# A nanobody on a gliding motility-associated domain

The surface this nanobody covers is a patch of β-strands with aromatic and aliphatic side chains, bordered by loops that carry charged residues. It belongs to a gliding motility-associated C-terminal domain-containing protein from Cytophagales. All structures and binding outcomes here are model predictions, so experiments could show something different.

Target sequence: MTVNGDNINDTWYIKNIEYYPNCRIQVFTRWGNKVYESTGYNEPWNGTYNGKPLPMAAYYYIIDLGMNEKPVSGSITLIK

Starting nanobody: EVQLVESGGGLVQAGGSLRLSCVASGITFSFLYGAWYRQPPGNERDWVATILADVTYYADSVKGRFTVSRDNAKNTLYLQMNSLEPEDTATYYCWDEEADIWGQGTLVTVSS

Computed backbone of the complex, before any changes:
């Protein structure tokens, strides 16, 4: 799952996430600060925090699909 | 070079506790992403616990008994194991997802 775009209105696409309405999604900076969280993916993340664009950097996510298995994790790079 | 070194394994009676440590060396980094796995004798490596920032997840078999944590000042990932059962006998490995490396493992034996 990746997000790439040339503007702040692009949203993070997560393939097949619509099948997991009870999922828990959290995104963090490399220093551990949470910049996005959601139950379900009804309001997709567009790379902002508190209405402001986040800096271009790598961000780290963890997705609990609600399956009592290892959560899905990885990184996403915001670029211009 | 980056190394992960596990320690704290040993022989313990059922119902007992152990605290495992995983120290990273070779570079300074945070354990933003860290995980513990275990490999029981004659079996494949199984996921035990994951930590990202302050968020933790556990396999069902260890929930309520095991706690993962980290100390970034010491570049160390911990696994506190309580109420140990013979089924917890395994070689325990830490894993750093960002560097995609494993430690050498530490053996935990739980006697009945």
């Amino acid at each position: 799952m990746t997000v790439n775009g040339d503007n702040i209105n692009d949203t993070w696409y997560i393939k097949n996430i619509e099948y997991y309405p009870n999922c828990r999604i959290q995104v963090f900076t490399r220093w551990g600060n949470k910049v996005y969280e959601s139950t379900g993916y009804n309001e997709p993340w567009n790379g902002t925090y508190n209405g402001k664009p986040l800096p271009m950097a790598a961000y780290y996510y963890i997705i609990d699909l609600g399956m009592n298995e290892k959560p899905v994790s990885g990184s996403i790079t915001l670029i211009k | 070079e980056v190394q992960l070194v596990e320690s704290g394994g040993g022989l313990v009676q059922a119902g007992g506790s152990l605290r495992l440590s995983c120290v990273a060396s070779g570079i300074t980094f945070s354990f933003l992403y860290g995980a513990w796995y275990r490999q029981p004798p004659g079996n494949e490596r199984d996921w035990v616990a994951t930590i990202l920032a302050d968020v933790t997840y556990y396999a069902d078999s260890v929930k309520g008994r095991f706690t993962v944590s980290r100390d970034n000042a010491k570049n160390t990932l911990y696994l506190q194991m309580n109420s140990l059962e013979p089924e917890d006998t395994a070689t325990y490995y830490c894993w750093d997802e960002e560097a995609d490396i494993w430690g050498q493992g530490t053996l935990v034996t739980v006697s009945s």

Residues are numbered sequentially along each chain, not by an antibody scheme. Replacements are always in the binder, and each candidate is built on the running best, initially the starting nanobody.

## CDR2 and the strand surface

Is binding better after V55Y and Y57I, or not?

Result: It is not; it is predicted to be far worse. In the binder's CDR2, Val55 rests on target Phe28, while Tyr57 covers target Ile62, Asp64 and Pro71. The candidate cannot be placed reliably, so its contacts are unknown. Added bulk at 55 or the missing ring at 57 could be responsible.

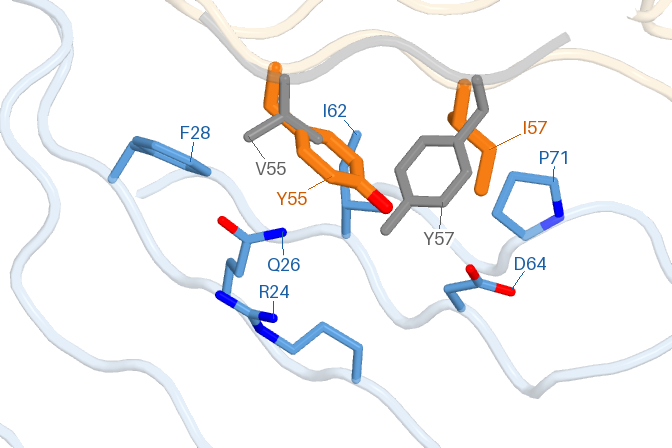
Y57I and V55Y near target Phe28, Ile62, Asp64 and Pro71, with old side chains gray, new ones orange and target residues blue. Dashes in these pictures mark polar contacts in a single prediction; the description keeps to bonds found in a majority of the models.

Assuming the Y57W and E97P variant were built, would it beat the running best?

Result: Probably not; it is expected to fall far short. No dependable binding arrangement emerges. Tryptophan keeps a ring at 57 but needs more room, and proline cannot reproduce the hydrogen bond from CDR3's Glu97 to target Ser73.

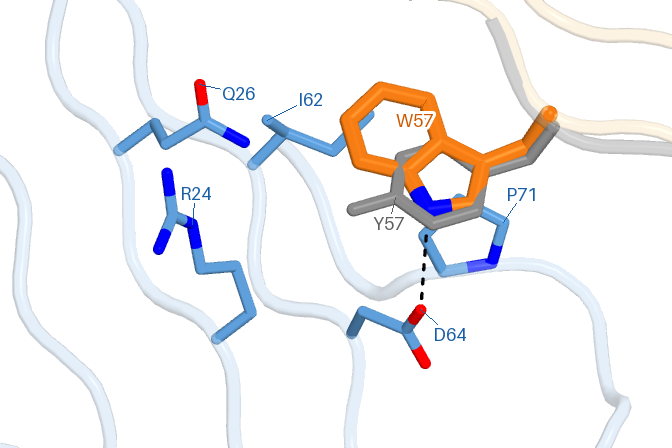
Y57W near target Ile62, Asp64 and Pro71.

Is the Y33I, L52V and V55I variant an improvement?

Result: No, its predicted binding is on par. Binder Tyr33, in CDR1, lies against target Tyr60, Ser73 and Gly74 and hydrogen-bonds to the backbone of Tyr61 and Gly74; isoleucine touches only Ser73. Binder Leu52 spans target Phe28, Tyr60, Tyr61 and Ile62, whereas valine misses both tyrosines. Binder Ile55 merely grazes target Gln26.

Other contacts come and go, and gains such as binder Phe29 against target Trp31 may offset the losses. The starting design stays.

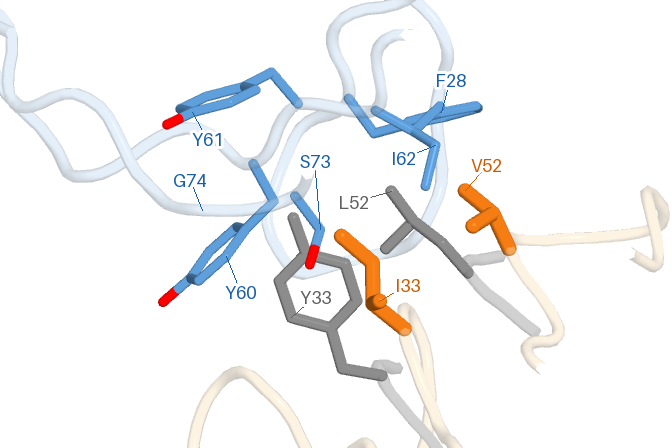
Y33I and L52V near target Phe28, Tyr60, Tyr61, Ile62 and Ser73.

Does the A53N and V55N variant outperform the running best?

Result: No, it underperforms badly in the prediction. Binder Ala53 touches target Phe28 and Gly32, and binder Val55 shares that phenylalanine. The new placement is uncertain, but polar amides are plausibly poor substitutes for small hydrocarbon groups against this ring.

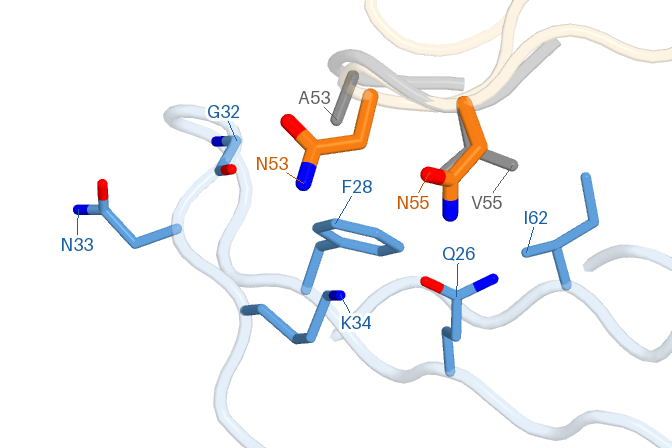
A53N and V55N laid onto the earlier design's pose, near target Phe28 and Gly32.

Do A53L and E98D make the binder–target association less stable?

Result: Yes, the modelled association becomes less stable. Leucine may crowd the alanine's spot beside target Phe28, and aspartate may be too short for the hydrogen bond that binder Glu98 makes to target Tyr60. Without a trustworthy structure, both remain inferences.

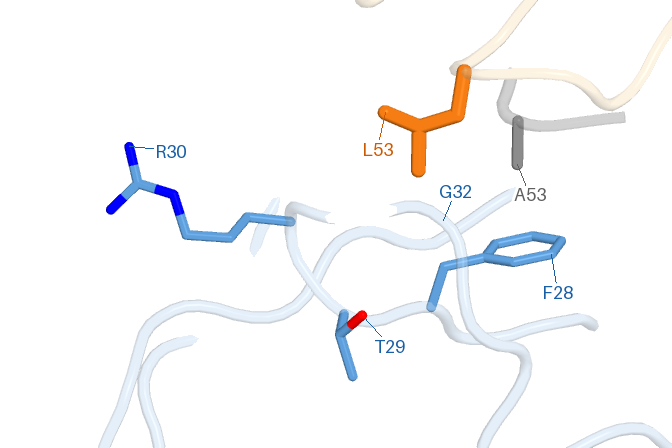
A53L near target Phe28 and Gly32.

## CDR1 and CDR3 around target Arg30

Is binding better after S30G and L32I, or not?

Result: Better, yes, according to the prediction. Neither CDR1 position touches the target consistently before or after, so contacts do not explain the gain. Glycine allows more backbone conformations and isoleucine branches closer to the backbone, which might reshape the loop. Both replacements carry forward.

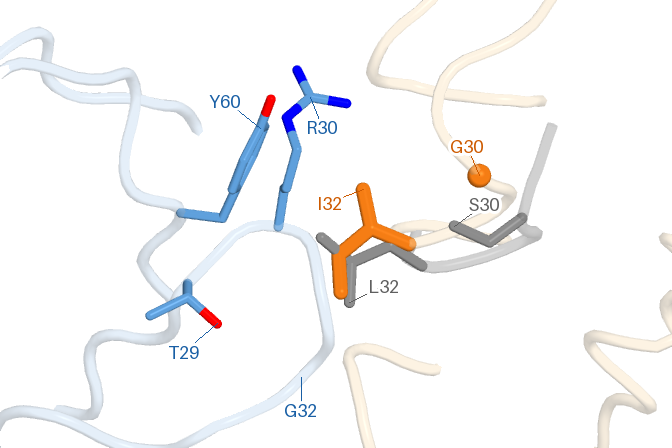
L32I and S30G near target Thr29, Arg30 and Tyr60.

Assuming the F29M, E97Q and A99R variant were built, would it beat the running best?

Result: Most likely, yes, as its computed binding is better. Binder Phe29 makes a backbone hydrogen bond to target Arg30; the flexible Met29 instead lies along Arg30 and Trp31. Binder Gln97 keeps the glutamate's hydrogen bond to target Ser73 and also bonds to its backbone, fitting an amide's ability to donate as well as accept. Framework Tyr37 gains a hydrogen bond to target Lys70.

Binder Arg99, replacing an alanine with no lasting contact, brings a positive charge near target Arg30, which is normally unfavorable. All three carry forward, though their separate contributions are unknown.

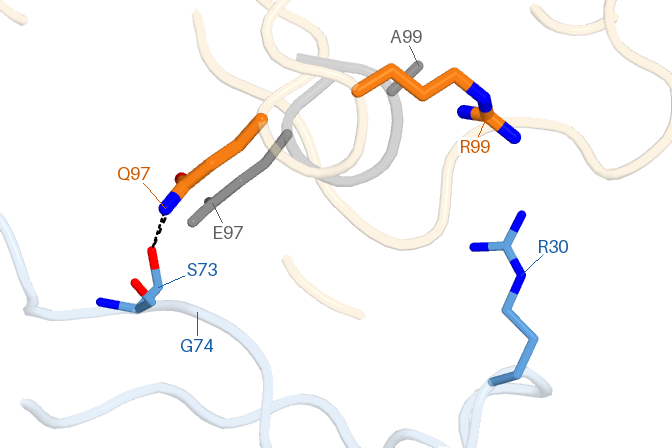
E97Q and A99R near target Arg30, Ser73 and Gly74.

Is the Y57L and R99W variant an improvement?

Result: No, it is a large predicted step backward. Tryptophan removes the like charge beside target Arg30, yet the candidate finds no convincing placement. As with isoleucine earlier, leucine at 57 may lack the flat, partly polar shape that suits target Ile62, Asp64 and Pro71.

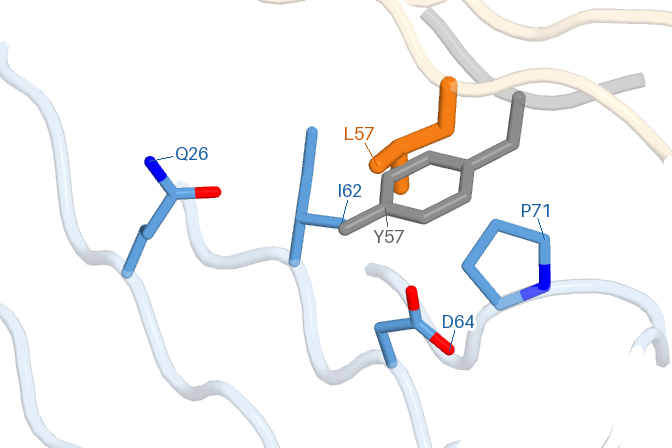
Y57L near target Ile62, Asp64 and Pro71.

Does the Q97F and E98D variant outperform the running best?

Result: No, it is computed to underperform by a wide margin. Phenylalanine's side chain cannot make Gln97's hydrogen bonds to target Ser73. In the running best, binder Glu98 forms a salt bridge with target Arg30 and also touches and hydrogen-bonds to Tyr60. Aspartate may not reach both, although the new geometry is unresolved.

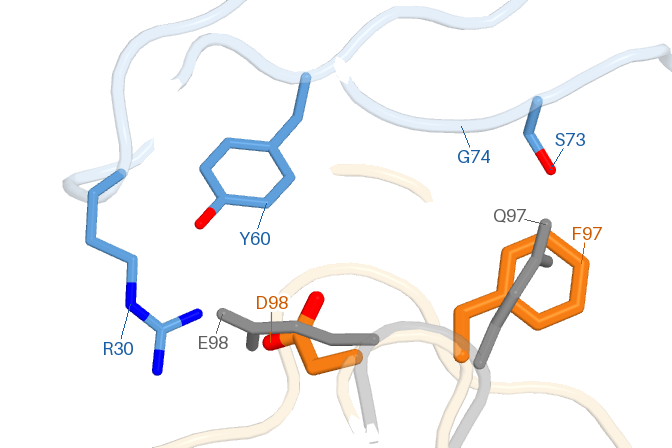
Q97F and E98D laid onto the earlier design's pose, near target Arg30, Tyr60 and Ser73.

## The strands around target Tyr60

Do Y33D and V55S make the association less stable?

Result: Yes, it is predicted to become much less stable. Binder Tyr33 currently covers target Tyr60, Ser73 and Gly74, and burying a charge there could be costly. Serine also offers less nonpolar surface to target Phe28 than valine does. The model cannot settle on a complex to confirm either idea.

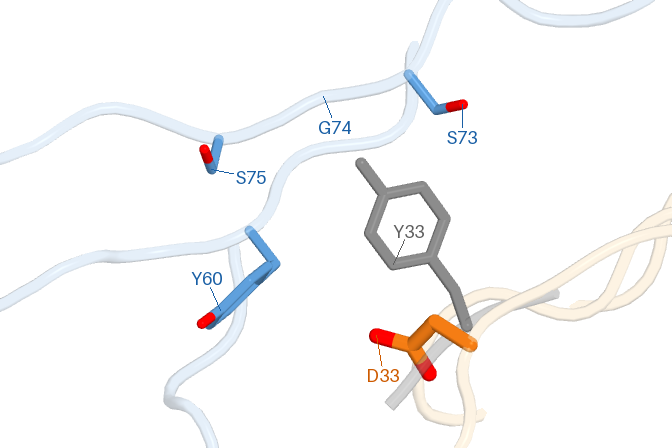
Y33D laid onto the earlier design's pose, near target Tyr60, Ser73 and Gly74.

Is binding better after T50S and L52Y, or not?

Result: No, modelled binding is far worse. Serine lacks the methyl group of binder Thr50 and loses its contact with target Pro71. Binder Tyr52 keeps target Ile62 and reaches Ser73, but gives up the leucine's contacts with Phe28, Tyr60 and Tyr61.

Binder Tyr33 shifts toward target Phe28, Thr29 and Arg30, while binder Ile32 loses the contacts it has in the running best with target Arg30 and Tyr60. This suggests that the large ring disturbs the overall fit, though T50S may contribute.

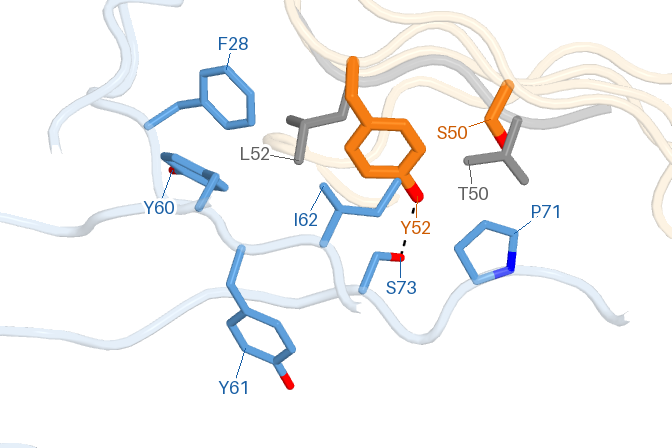
L52Y and T50S near target Phe28, Tyr60, Ile62, Pro71 and Ser73.

Assuming the I32R and Y33N variant were built, would it beat the running best?

Result: Probably not; the prediction puts it far behind and gives no reliable arrangement. Arginine would replace the nonpolar contact of binder Ile32 with a positive charge beside target Arg30. Asparagine at 33 might leave a polar group buried without partners near target Tyr60.

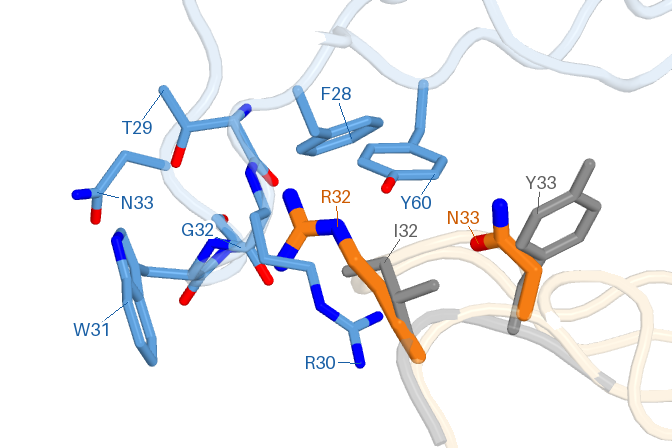
Y33N and I32R laid onto the earlier design's pose, near target Arg30, Trp31 and Tyr60.

## The Arg30 loop and the Pro71 edge

Is the G30S, I32L and R99A variant an improvement?

Result: No, it is a major step backward in predicted binding. All three replacements restore starting residues. Binder Ser30 loses the backbone hydrogen bond that Gly30 now makes to target Arg30, while binder Leu32 still touches Arg30 and Tyr60. Binder Tyr33 gains a hydrogen bond to target Ser73 but leaves Tyr60 and Gly74, and binder Gln97 loses its bond to the Ser73 backbone.

Removing the like charge at 99 does not compensate. Met29 and Gln97 both remain, so they appear to need support from at least one of the reverted positions.

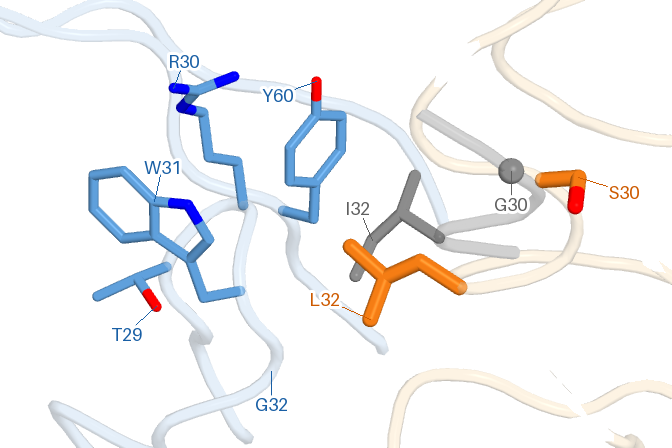
I32L and G30S near target Arg30, Trp31 and Tyr60.

Does the T50K, Y57L and R99M variant outperform the running best?

Result: No, it is expected to underperform severely, and its position on the target is unclear. A long, charged lysine may not fit where binder Thr50 meets target Pro71, and position 57 again loses its ring. Methionine removes the charge at 99 without rescuing the combination.

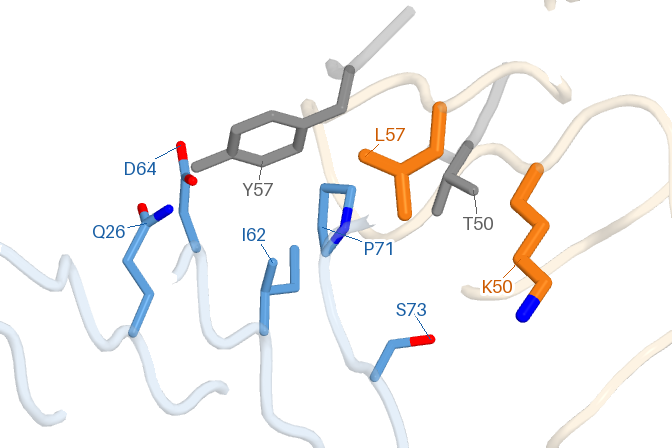
Y57L and T50K near target Ile62, Asp64 and Pro71.

Do I32F and Y33D make the association less stable?

Result: Yes, the computed association is far less stable, with no credible structure to inspect. Phenylalanine may be too bulky where binder Ile32 meets target Arg30 and Tyr60. Aspartate at 33 again risks burying a charge against the strands.

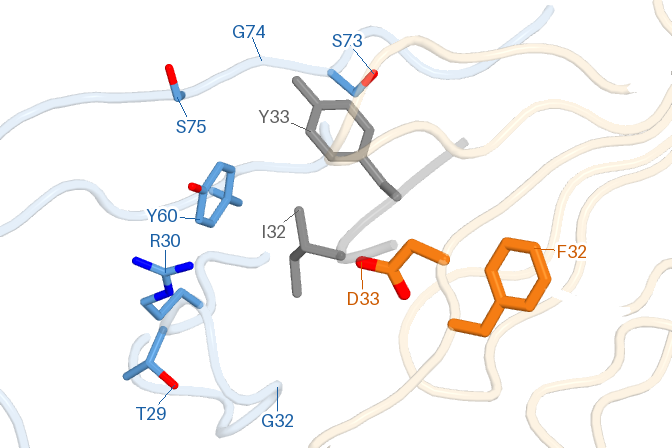
Y33D and I32F near target Arg30, Tyr60, Ser73 and Gly74.

Is binding better after Y33G and Y57H, or not?

Result: Yes, it is predicted to be far better. Binder His57 keeps the tyrosine's contacts with target Ile62, Asp64 and Pro71, using a smaller polar ring. Binder Gly33 has no persistent target contact, but other residues engage: binder Trp95 now rests on target Ser73, and binder Tyr37 lies against target Lys70. Binder Gln97 trades its Ser73 hydrogen bonds for one to the target Tyr61 backbone, while binder Ala53 loses target Gly32.

Removing the side chain at 33 plausibly lets CDR3 approach the strands without the buried polar group that aspartate or asparagine would leave. Neither replacement is tested alone, and both carry forward.

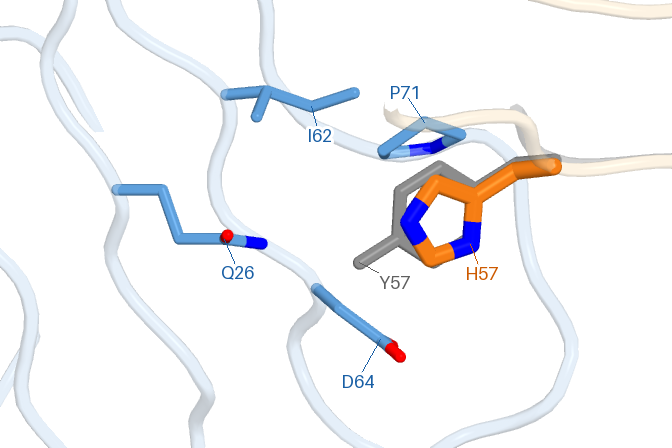
Y57H near target Ile62, Asp64 and Pro71.

## The whole interface

This candidate is the overall best, with a confidently modelled interface and far better predicted binding than the start. It carries F29M, S30G, L32I, Y33G, Y57H, E97Q and A99R.

Final nanobody: EVQLVESGGGLVQAGGSLRLSCVASGITMGFIGGAWYRQPPGNERDWVATILADVTHYADSVKGRFTVSRDNAKNTLYLQMNSLEPEDTATYYCWDQERDIWGQGTLVTVSS

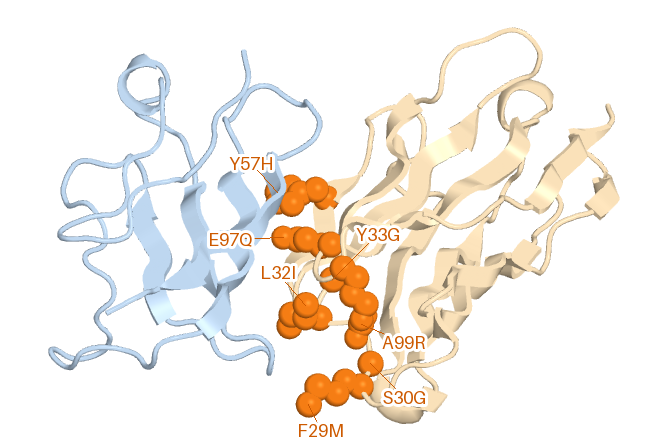
The final complex, with the target pale blue, the binder pale orange and side chains that differ from the start as orange spheres.

## What this target wants from a binder

Most replacements come in groups, so these preferences are inferences. Over target Phe28, Tyr60, Tyr61 and Ile62, the predictions favor compact nonpolar side chains: binder Leu52, Ala53 and Val55. Around target Pro71, they favor binder Thr50 and a modest ring with polar character at 57, histidine in the best design. Framework Tyr37 and Trp47 hold the target's Glu69 to Pro71 loop.

At target Arg30, the predictions favor binder Met29, Gly30 and Ile32, with Glu98 long enough to link Arg30 and Tyr60. They also favor glycine at binder position 33, alongside Trp95 on target Ser73 and Gln97 hydrogen-bonding to the target backbone at Tyr61 and Gly74. Binder Arg99 is tolerated despite its charge, but its own value is unproven.

The combinations to avoid, on these predictions, include those with aspartate or asparagine at 33, arginine or phenylalanine at 32, lysine at 50, tyrosine at 52, or larger or polar residues at 53. The same goes for small polar residues or tyrosine at 55, aliphatic residues or tryptophan at 57, side chains unable to hydrogen-bond at 97, and a shortened acid at 98.